# Antibody edits against a Clostridia DUF3870 domain-containing protein

Target sequence: MKRMDGRILVGGSAKPPKEVTVYQTMTVQLLIDTETNCIVETNFNLLSPLTQACLEELVNGYCLNDSLEPLFKEIKEKICLSTTGALIRAIKNAVERYKERALNLD

Starting Fv (each chain numbered sequentially; H: is heavy, L: is light, and unprefixed residues are the target's): VH: EVQLVESGGGLVQPGGSLRLSCAASGFTFDDDYTHWVRQAPGKGLEWVAYIDPYDGYTDYADSVKGRFTISADTSKNTAYLQMNSLRAEDTAVYYCAREDPEGDDDYDYVLAYWGQGTLVTVSS VL: DIQMTQSPSSLSASVGDRVTITCRASQDIEKDLAWYQQKPGKAPKLLIYSASSLLSGVPSRFSGSGSGTDFTLTISSLQPEDFATYYCQQDERRRYTFGQGTKVEIK

Predicted complex (target, then binder):
């Protein structure tokens, strides 16, 4: 089965706090199943494999038919980093891009 | 302090074109989304367009789609609105505004910074 | 697009009165609602984000409430400087839409 079958890749970016110098821009990519509207895979431009793995555990499988509020709340509670706000913003921006595609198909 | 200054407004005939500019200045330069919002005389606010500063993606209100083009030059911290095929109903004060996260929830995006607007009058 | 309906379109009240403005969204927007104040000849000014969170520097007499589709802006004791037009705006989608505005006039 091909990775892109029935799926699209969307991206979102956000600026981290100015005190964070390792990242100029925080970026996420979401691979989304267009039939279920659920996130299949998630990738962030992160240096830490641990942070990436933790975020994947929280985000992968989340369905966009539901409110994102519980997801963002859980990330804020469990991912306690100076970059957490930017990571959440990047996810929100990527989901917005997905929703914009869905509107344009009508 | 962050400031947004619109310019380029004026009087134009129907079918004409204008290019608006929105220059940002101050100690904080924000890479967040820039929007244009307009207000016809005596009327309410109408969102016009936004641009994603990270990849250049744009979106437009249906009333202007195909006629208006938003763009940005991040090196100058300036956004533009190219308005073509202008109509009388495009007569308005045009504001640029920028998103900024505020409060306890870092994922809320609101229009926290506004310029003072530039008037566009489309009249014969 | 998400339609935002404000009520009333105008009102007159006396200094010290409690003023309530309502905003209804055409679909569930959770708490993704902002309130703006606009004085004549000026750009809009953000007052409230996330339905109920006051922006720093906004007087405590302003409050917001609601979630889902029905939202309220309340001014607990109207002051002369509160003469303005107030707009709600959904930010659930970046294709922002505004209510038509409520003009508050002081008797």
């Amino acid at each position: 089965m091909k990775r892109m079958d029935g799926r699209i890749l969307v991206g979102g970016s956000a600026k981290p706090p100015k005190e964070v110098t390792v990242y100029q821009t925080m970026t996420v990519q979401l691979l989304i199943d267009t039939e279920t509207n659920c996130i299949v895979e998630t990738n962030f431009n992160l240096l830490s494999p641990l942070t990436q793995a933790c975020l994947e555990e929280l985000v992968n499988g989340y369905c966009l038919n539901d409110s994102l509020e519980p997801l963002f709340k859980e990330i804020k509670e469990k991912i306690c980093l100076s970059t957490t706000g930017a990571l959440i913003r990047a996810i929100k921006n990527a989901v917005e891009r997905y929703k914009e595609r869905a509107l344009n198909l009508d | 302090e962050v400031q947004l200054v619109e310019s380029g407004g004026g009087l134009v005939q129907p079918g004409g074109s204008l290019r608006l500019s929105c220059a940002a200045s101050g100690f904080t330069f924000d890479d967040d989304y820039t929007h244009w919002v307009r207000q016809a005389p005596g009327k309410g606010l109408e969102w016009v367009a936004y641009i994603d500063p990270y990849d250049g993606y744009t979106d437009y209100a249906d009333s202007v789609k195909g006629r208006f083009t938003i763009s940005a030059d991040t090196s100058k911290n300036t956004a533009y609105l190219q308005m073509n095929s202008l109509r009388a109903e495009d007569t308005a004060v045009y504001y640029c505004a920028r998103e900024d996260p505020e409060g306890d929830d870092d994922y809320d995006y609101v229009l926290a910074y506004w310029g003072q607007g530039t008037l566009v009058t489309v009249s014969s | 697009d998400i339609q935002m309906t404000q009520s009333p379109s105008s009102l007159s009240a006396s200094v010290g009165d409690r003023v309530t403005i309502t905003c209804r969204a055409s679909q569930d927007i959770e708490k993704d609602l902002a309130w703006y104040q606009q004085k004549p000849g000026k750009a809009p000014k953000l007052l409230i984000y996330s339905a109920s969170s006051l922006l720093s520097g906004v007087p405590s007499r302003f409050s917001g409430s609601g979630s889902g589709t029905d939202f309220t802006l309340t001014i607990s004791s109207l002051q002369p400087e509160d003469f303005a037009t107030y707009y709600c705006q959904q930010d659930e989608r970046r294709r922002y839409t505004f209510g038509q505005g409520t003009k508050v006039e002081i008797k």

All structures and outcomes here come from comparing computed predictions, not from measurement.

## CDR-L3 and CDR-H3

What does L:R93K do?

Result: Predicted binding is much weaker. L:R93 lies against E96, K99 and L103 and forms a salt bridge with E96, whereas the lysine variant cannot be placed reliably. The charge is unchanged, so arginine's reach or flat guanidinium group probably matters.

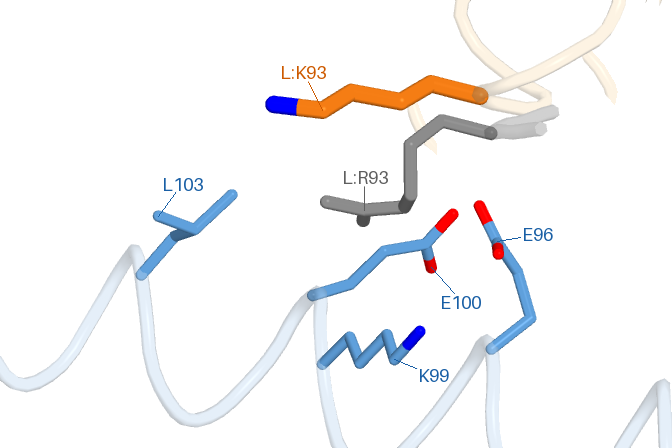
L:R93K near E96, K99 and L103, with the old side chain gray, the new orange and target residues blue. In every panel, a dashed line is a polar contact in that particular model; the text follows the consensus of the predictions, so the two can differ.

How does H:Y107L fare?

Result: The calculation strongly disfavors it. H:Y107 rests on F72 and I88 and hydrogen-bonds to E69 and, through its own backbone, to K92. No dependable complex emerges with leucine, which may be too small for this patch and cannot donate a side-chain hydrogen bond.

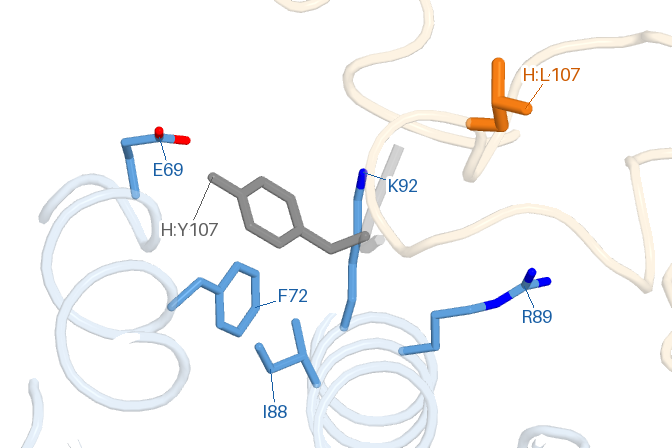
H:Y107L overlaid on the earlier pose, beside E69, F72, I88 and K92.

## Across the heavy-chain loops

What follows from H:Y57F?

Result: Predicted binding is about the same. Removing the hydroxyl loses a hydrogen bond to E100, but the ring stays against R97, and the H:P101 backbone gains a bond to R89. The hydroxyl appears dispensable.

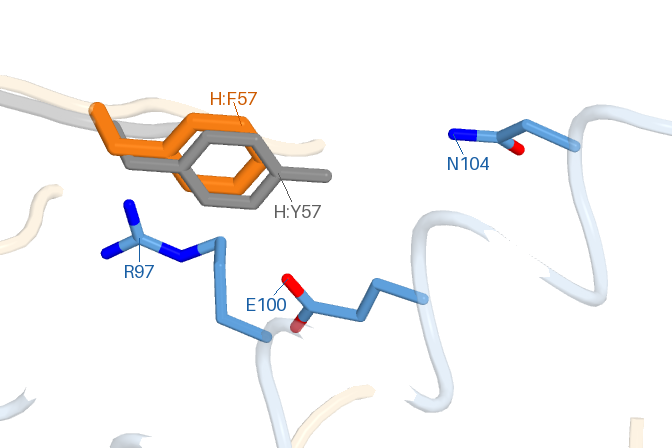
H:Y57F with R97, E100 and N104.

What about H:Y54F + H:D55V + H:D106E?

Result: This variant is predicted to bind far more weakly. Originally H:Y54 covers S13, A14 and T25 and hydrogen-bonds to the K15 backbone, H:D55 pairs with R97, and H:D106 grazes G85 and R89. The variant's placement is uncertain. Losing the hydroxyl and the salt bridge could explain this, but no edit is isolated.

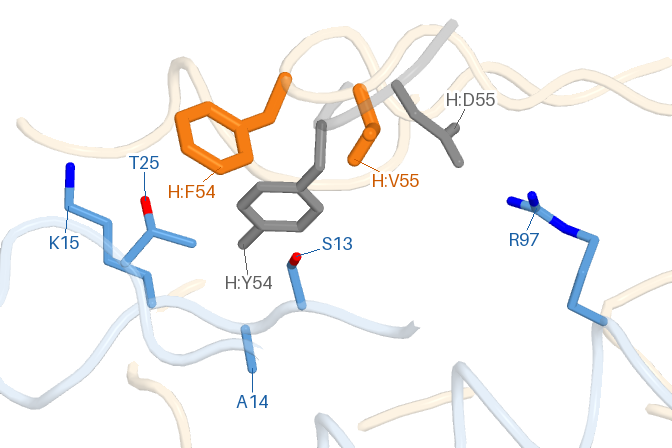
H:Y54F + H:D55V overlaid on the earlier pose, near S13, K15, T25 and R97.

How does H:D31E + H:Y57E + H:Y109W compare?

Result: The combination is predicted to be harmless, and the start remains the running best. H:E31 brushes K18 as well as K15, while H:E57 keeps contact with R97 but loses the E100 hydrogen bond. H:W109 stays on K92, trading tyrosine's contacts with R89 for packing against E96 and a hydrogen bond to N93. Gains and losses may cancel.

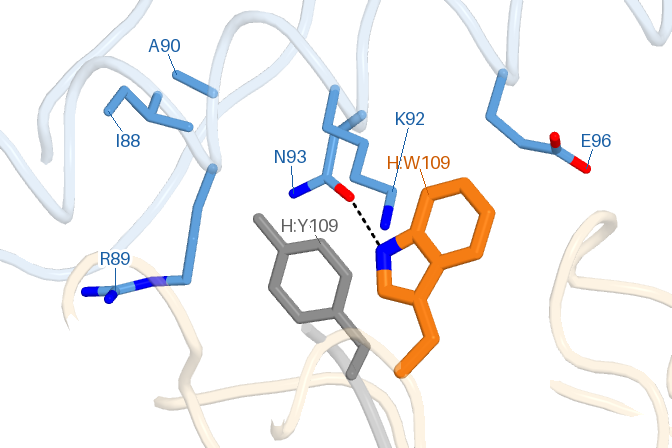
H:Y109W among R89, K92, N93 and E96.

## CDR-L1 and the heavy-chain aromatics

What happens with L:D32K?

Result: Predicted binding is stronger, making this the running best. The aspartate only skims K92, and the lysine makes no lasting target contact, so direct contacts do not explain the gain.

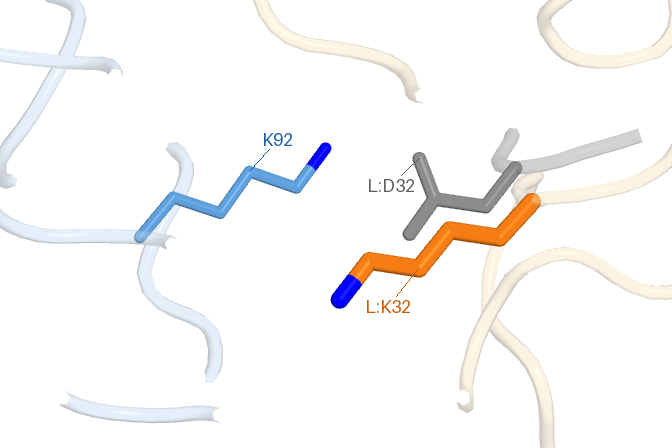
L:D32K with the target's K92.

What is the effect of H:Y54I?

Result: The calculation is essentially indifferent, and the edit is not kept. Isoleucine lies against S13, A14 and K15, giving up T25 and the hydrogen bond to K15. Hydrophobic bulk may suffice here. Among other shifts, H:D31 bonds to the K15 backbone and L:R93 loses its salt bridge to E96, suggesting that this bridge alone does not explain the preference for arginine.

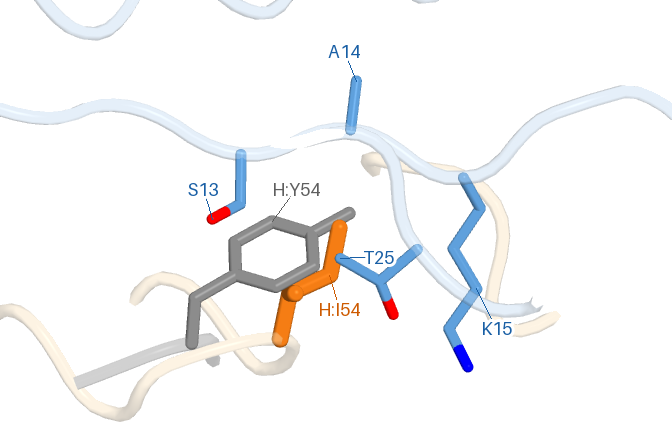
H:Y54I beside S13, A14, K15 and T25.

Where does H:Y107W + H:Y109W + L:L55Q lead?

Result: The variant is predicted to bind more tightly and becomes the running best. H:W107 retains F72, I88 and the backbone bond to K92. It leaves K76 but packs against E69 and hydrogen-bonds to it, a bond the previous running best lacks. H:W109 adds E96 to its K92 contact, and H:D31 gains a salt bridge with K15. Neither L:L55 nor L:Q55 steadily contacts the target. The larger rings plausibly cover the helical surface better, though no single edit can take the credit.

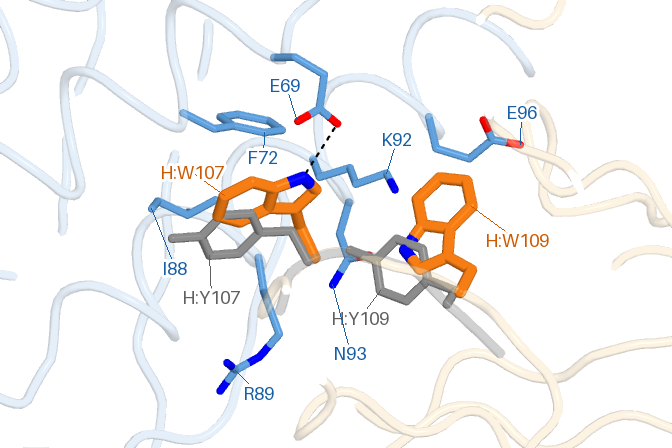
H:Y107W + H:Y109W with E69, F72, I88, K92 and E96.

What comes of H:D52L + H:Y54N + H:P101G?

Result: Together they are predicted to be very harmful. H:L52 replaces a salt bridge to R97 with glancing contacts, H:N54 exchanges tyrosine's broad packing and K15 bond for a hydrogen bond to S13, and H:G101 just reaches R89. The contacts of H:D31 with K15 and H:Y33 with N93 also drop out, as does the H:Y50 bond to E100. Lost charge pairing and bulk are likely contributors.

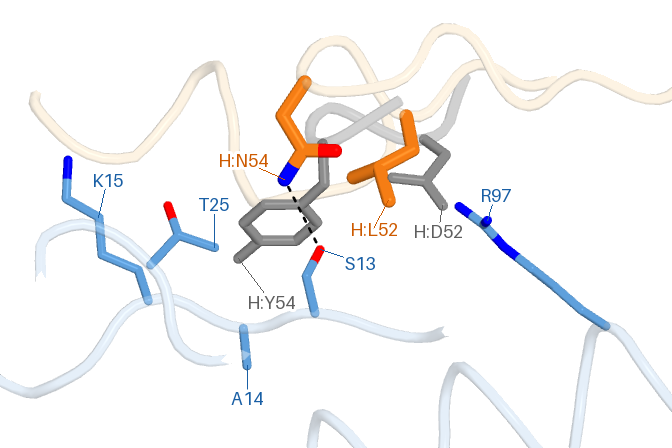
H:D52L + H:Y54N near S13, K15, T25 and R97.

## Around the target's N93 and E96

How does H:Y33T + L:R93Y + L:R94K perform?

Result: Predicted binding is far weaker, with no trustworthy arrangement of the complex. In the running best, H:Y33 leans on N93, L:R93 pairs with E96, and L:R94 hydrogen-bonds to N93 and, by its backbone, to E96. All three edits may disturb this cluster.

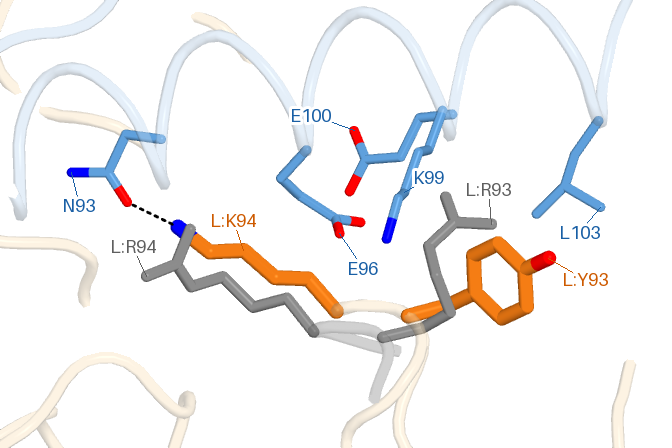
L:R93Y + L:R94K facing N93, E96 and K99.

And H:D108N + L:R93K + L:R94Y?

Result: This set is heavily disfavored by the calculation. H:D108N removes a negative charge near E69, which might ease repulsion, but both arginines at E96 are replaced and the binding geometry is unresolved. L:R93K is a plausible cause, given its earlier effect alone; the other edits cannot be judged separately.

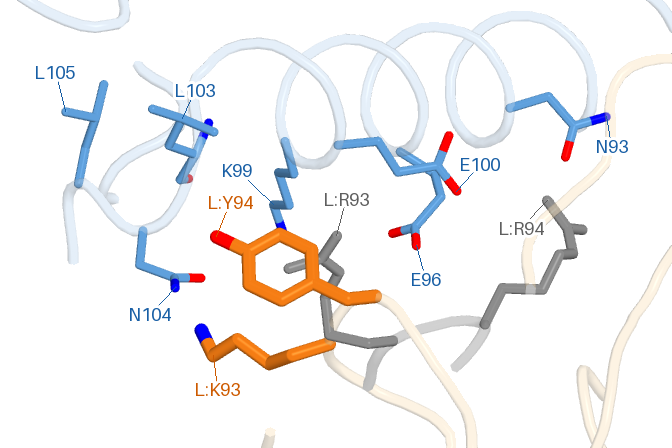
L:R93K + L:R94Y overlaid on the earlier pose, near N93, E96 and K99.

## Around the target's R97

What does H:Y57F do in the current running best?

Result: It is again predicted to be harmless, and is not carried forward. Either ring sits against R97 and E100, supporting the inference that the hydroxyl adds little.

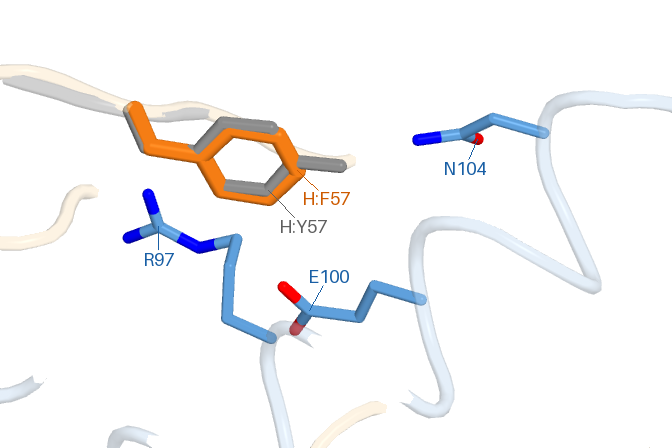
H:Y57F beside R97, E100 and N104.

How does H:D31N + H:D55A + H:D104R turn out?

Result: Much weaker binding is predicted, and the variant's position is unclear. The edits remove the carboxylates that pair H:D31 with K15 and H:D55 with R97, and put a positive charge where H:D104 grazes K76. Poorer charge complementarity is a reasonable explanation.

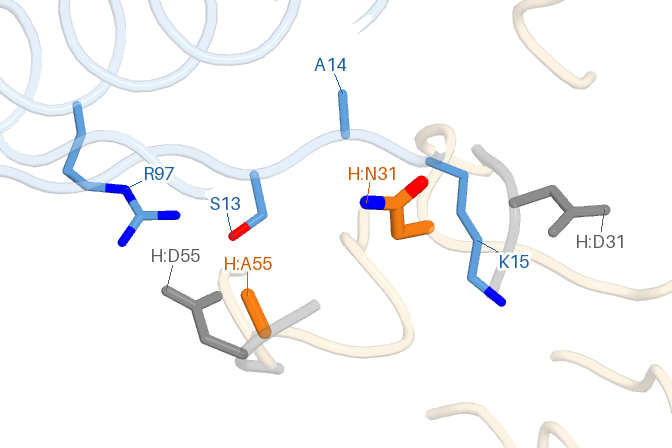
H:D31N + H:D55A overlaid on the earlier pose, near K15 and R97.

## The flanks of the CDR3 loops

What changes with L:Y96F?

Result: The edit is predicted to be helpful and joins the running best. Neither ring holds a steady contact with the target, so the contacts leave this unexplained. An indirect effect on loop packing is possible.

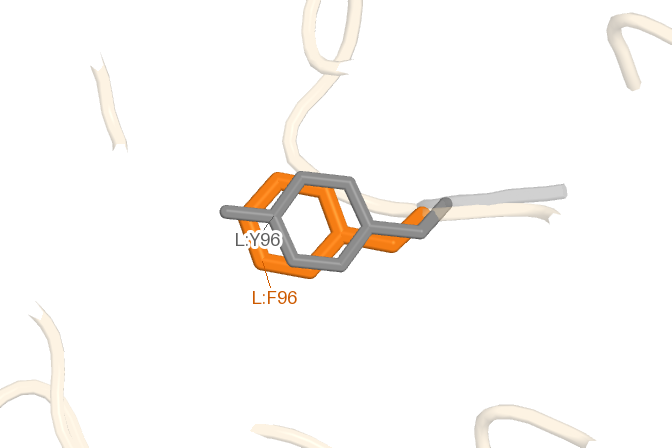
L:Y96F, with no target residue close enough to draw.

What does H:P101T bring?

Result: Predicted binding is essentially unchanged, so proline stays. Threonine settles against R89, which proline only brushes, and H:D105 gains contact with K76. Added contact evidently need not strengthen predicted binding.

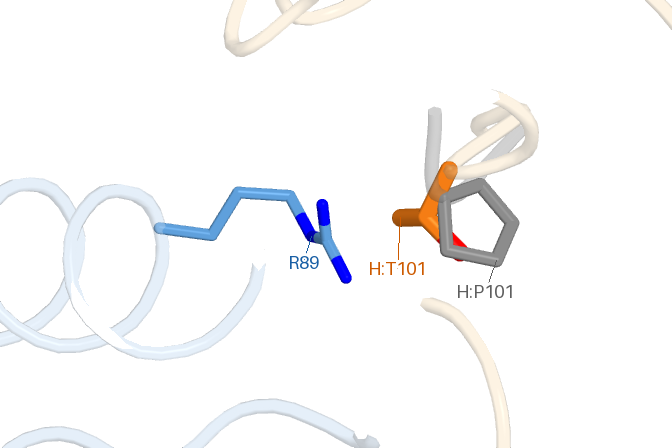
H:P101T next to R89.

## The whole interface

The overall best design carries H:Y107W + H:Y109W + L:D32K + L:L55Q + L:Y96F. It is predicted to bind much more tightly than the start, with a confidently modelled interface.

Final sequence: VH: EVQLVESGGGLVQPGGSLRLSCAASGFTFDDDYTHWVRQAPGKGLEWVAYIDPYDGYTDYADSVKGRFTISADTSKNTAYLQMNSLRAEDTAVYYCAREDPEGDDDWDWVLAYWGQGTLVTVSS VL: DIQMTQSPSSLSASVGDRVTITCRASQDIEKKLAWYQQKPGKAPKLLIYSASSLQSGVPSRFSGSGSGTDFTLTISSLQPEDFATYYCQQDERRRFTFGQGTKVEIK

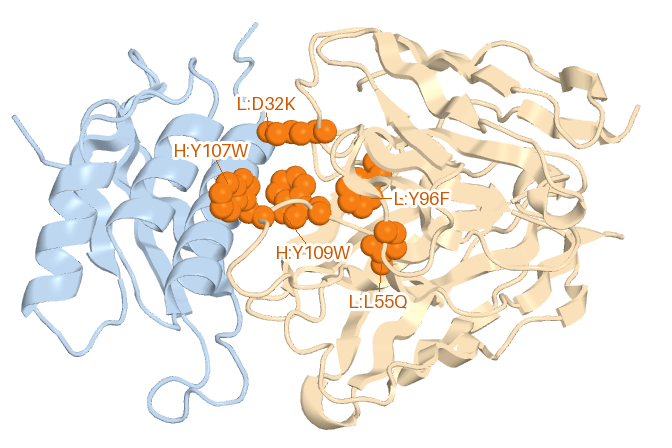
The final complex, with the target pale blue, the binder pale orange and side chains that differ from the start as orange spheres.

The predictions favor large aromatics in CDR-H3: H:W107 against E69, F72 and I88, and H:W109 against K92 and E96, although their benefit appears only in a combined variant. They favor arginine at L:R93, where even lysine is disfavored. Combined edits also suggest keeping L:R94 and H:Y33 at N93, and the acidic H:D52 and H:D55 opposite R97.

There is more freedom at H:Y54, which accepts isoleucine, at H:Y57, which accepts phenylalanine, and at H:P101, which accepts threonine. L:K32 and L:F96 are favored despite lacking steady target contacts. The predictions argue against leucine in place of the H:W107 ring, against replacing L:R93, and against combinations that strip acidic partners from R97.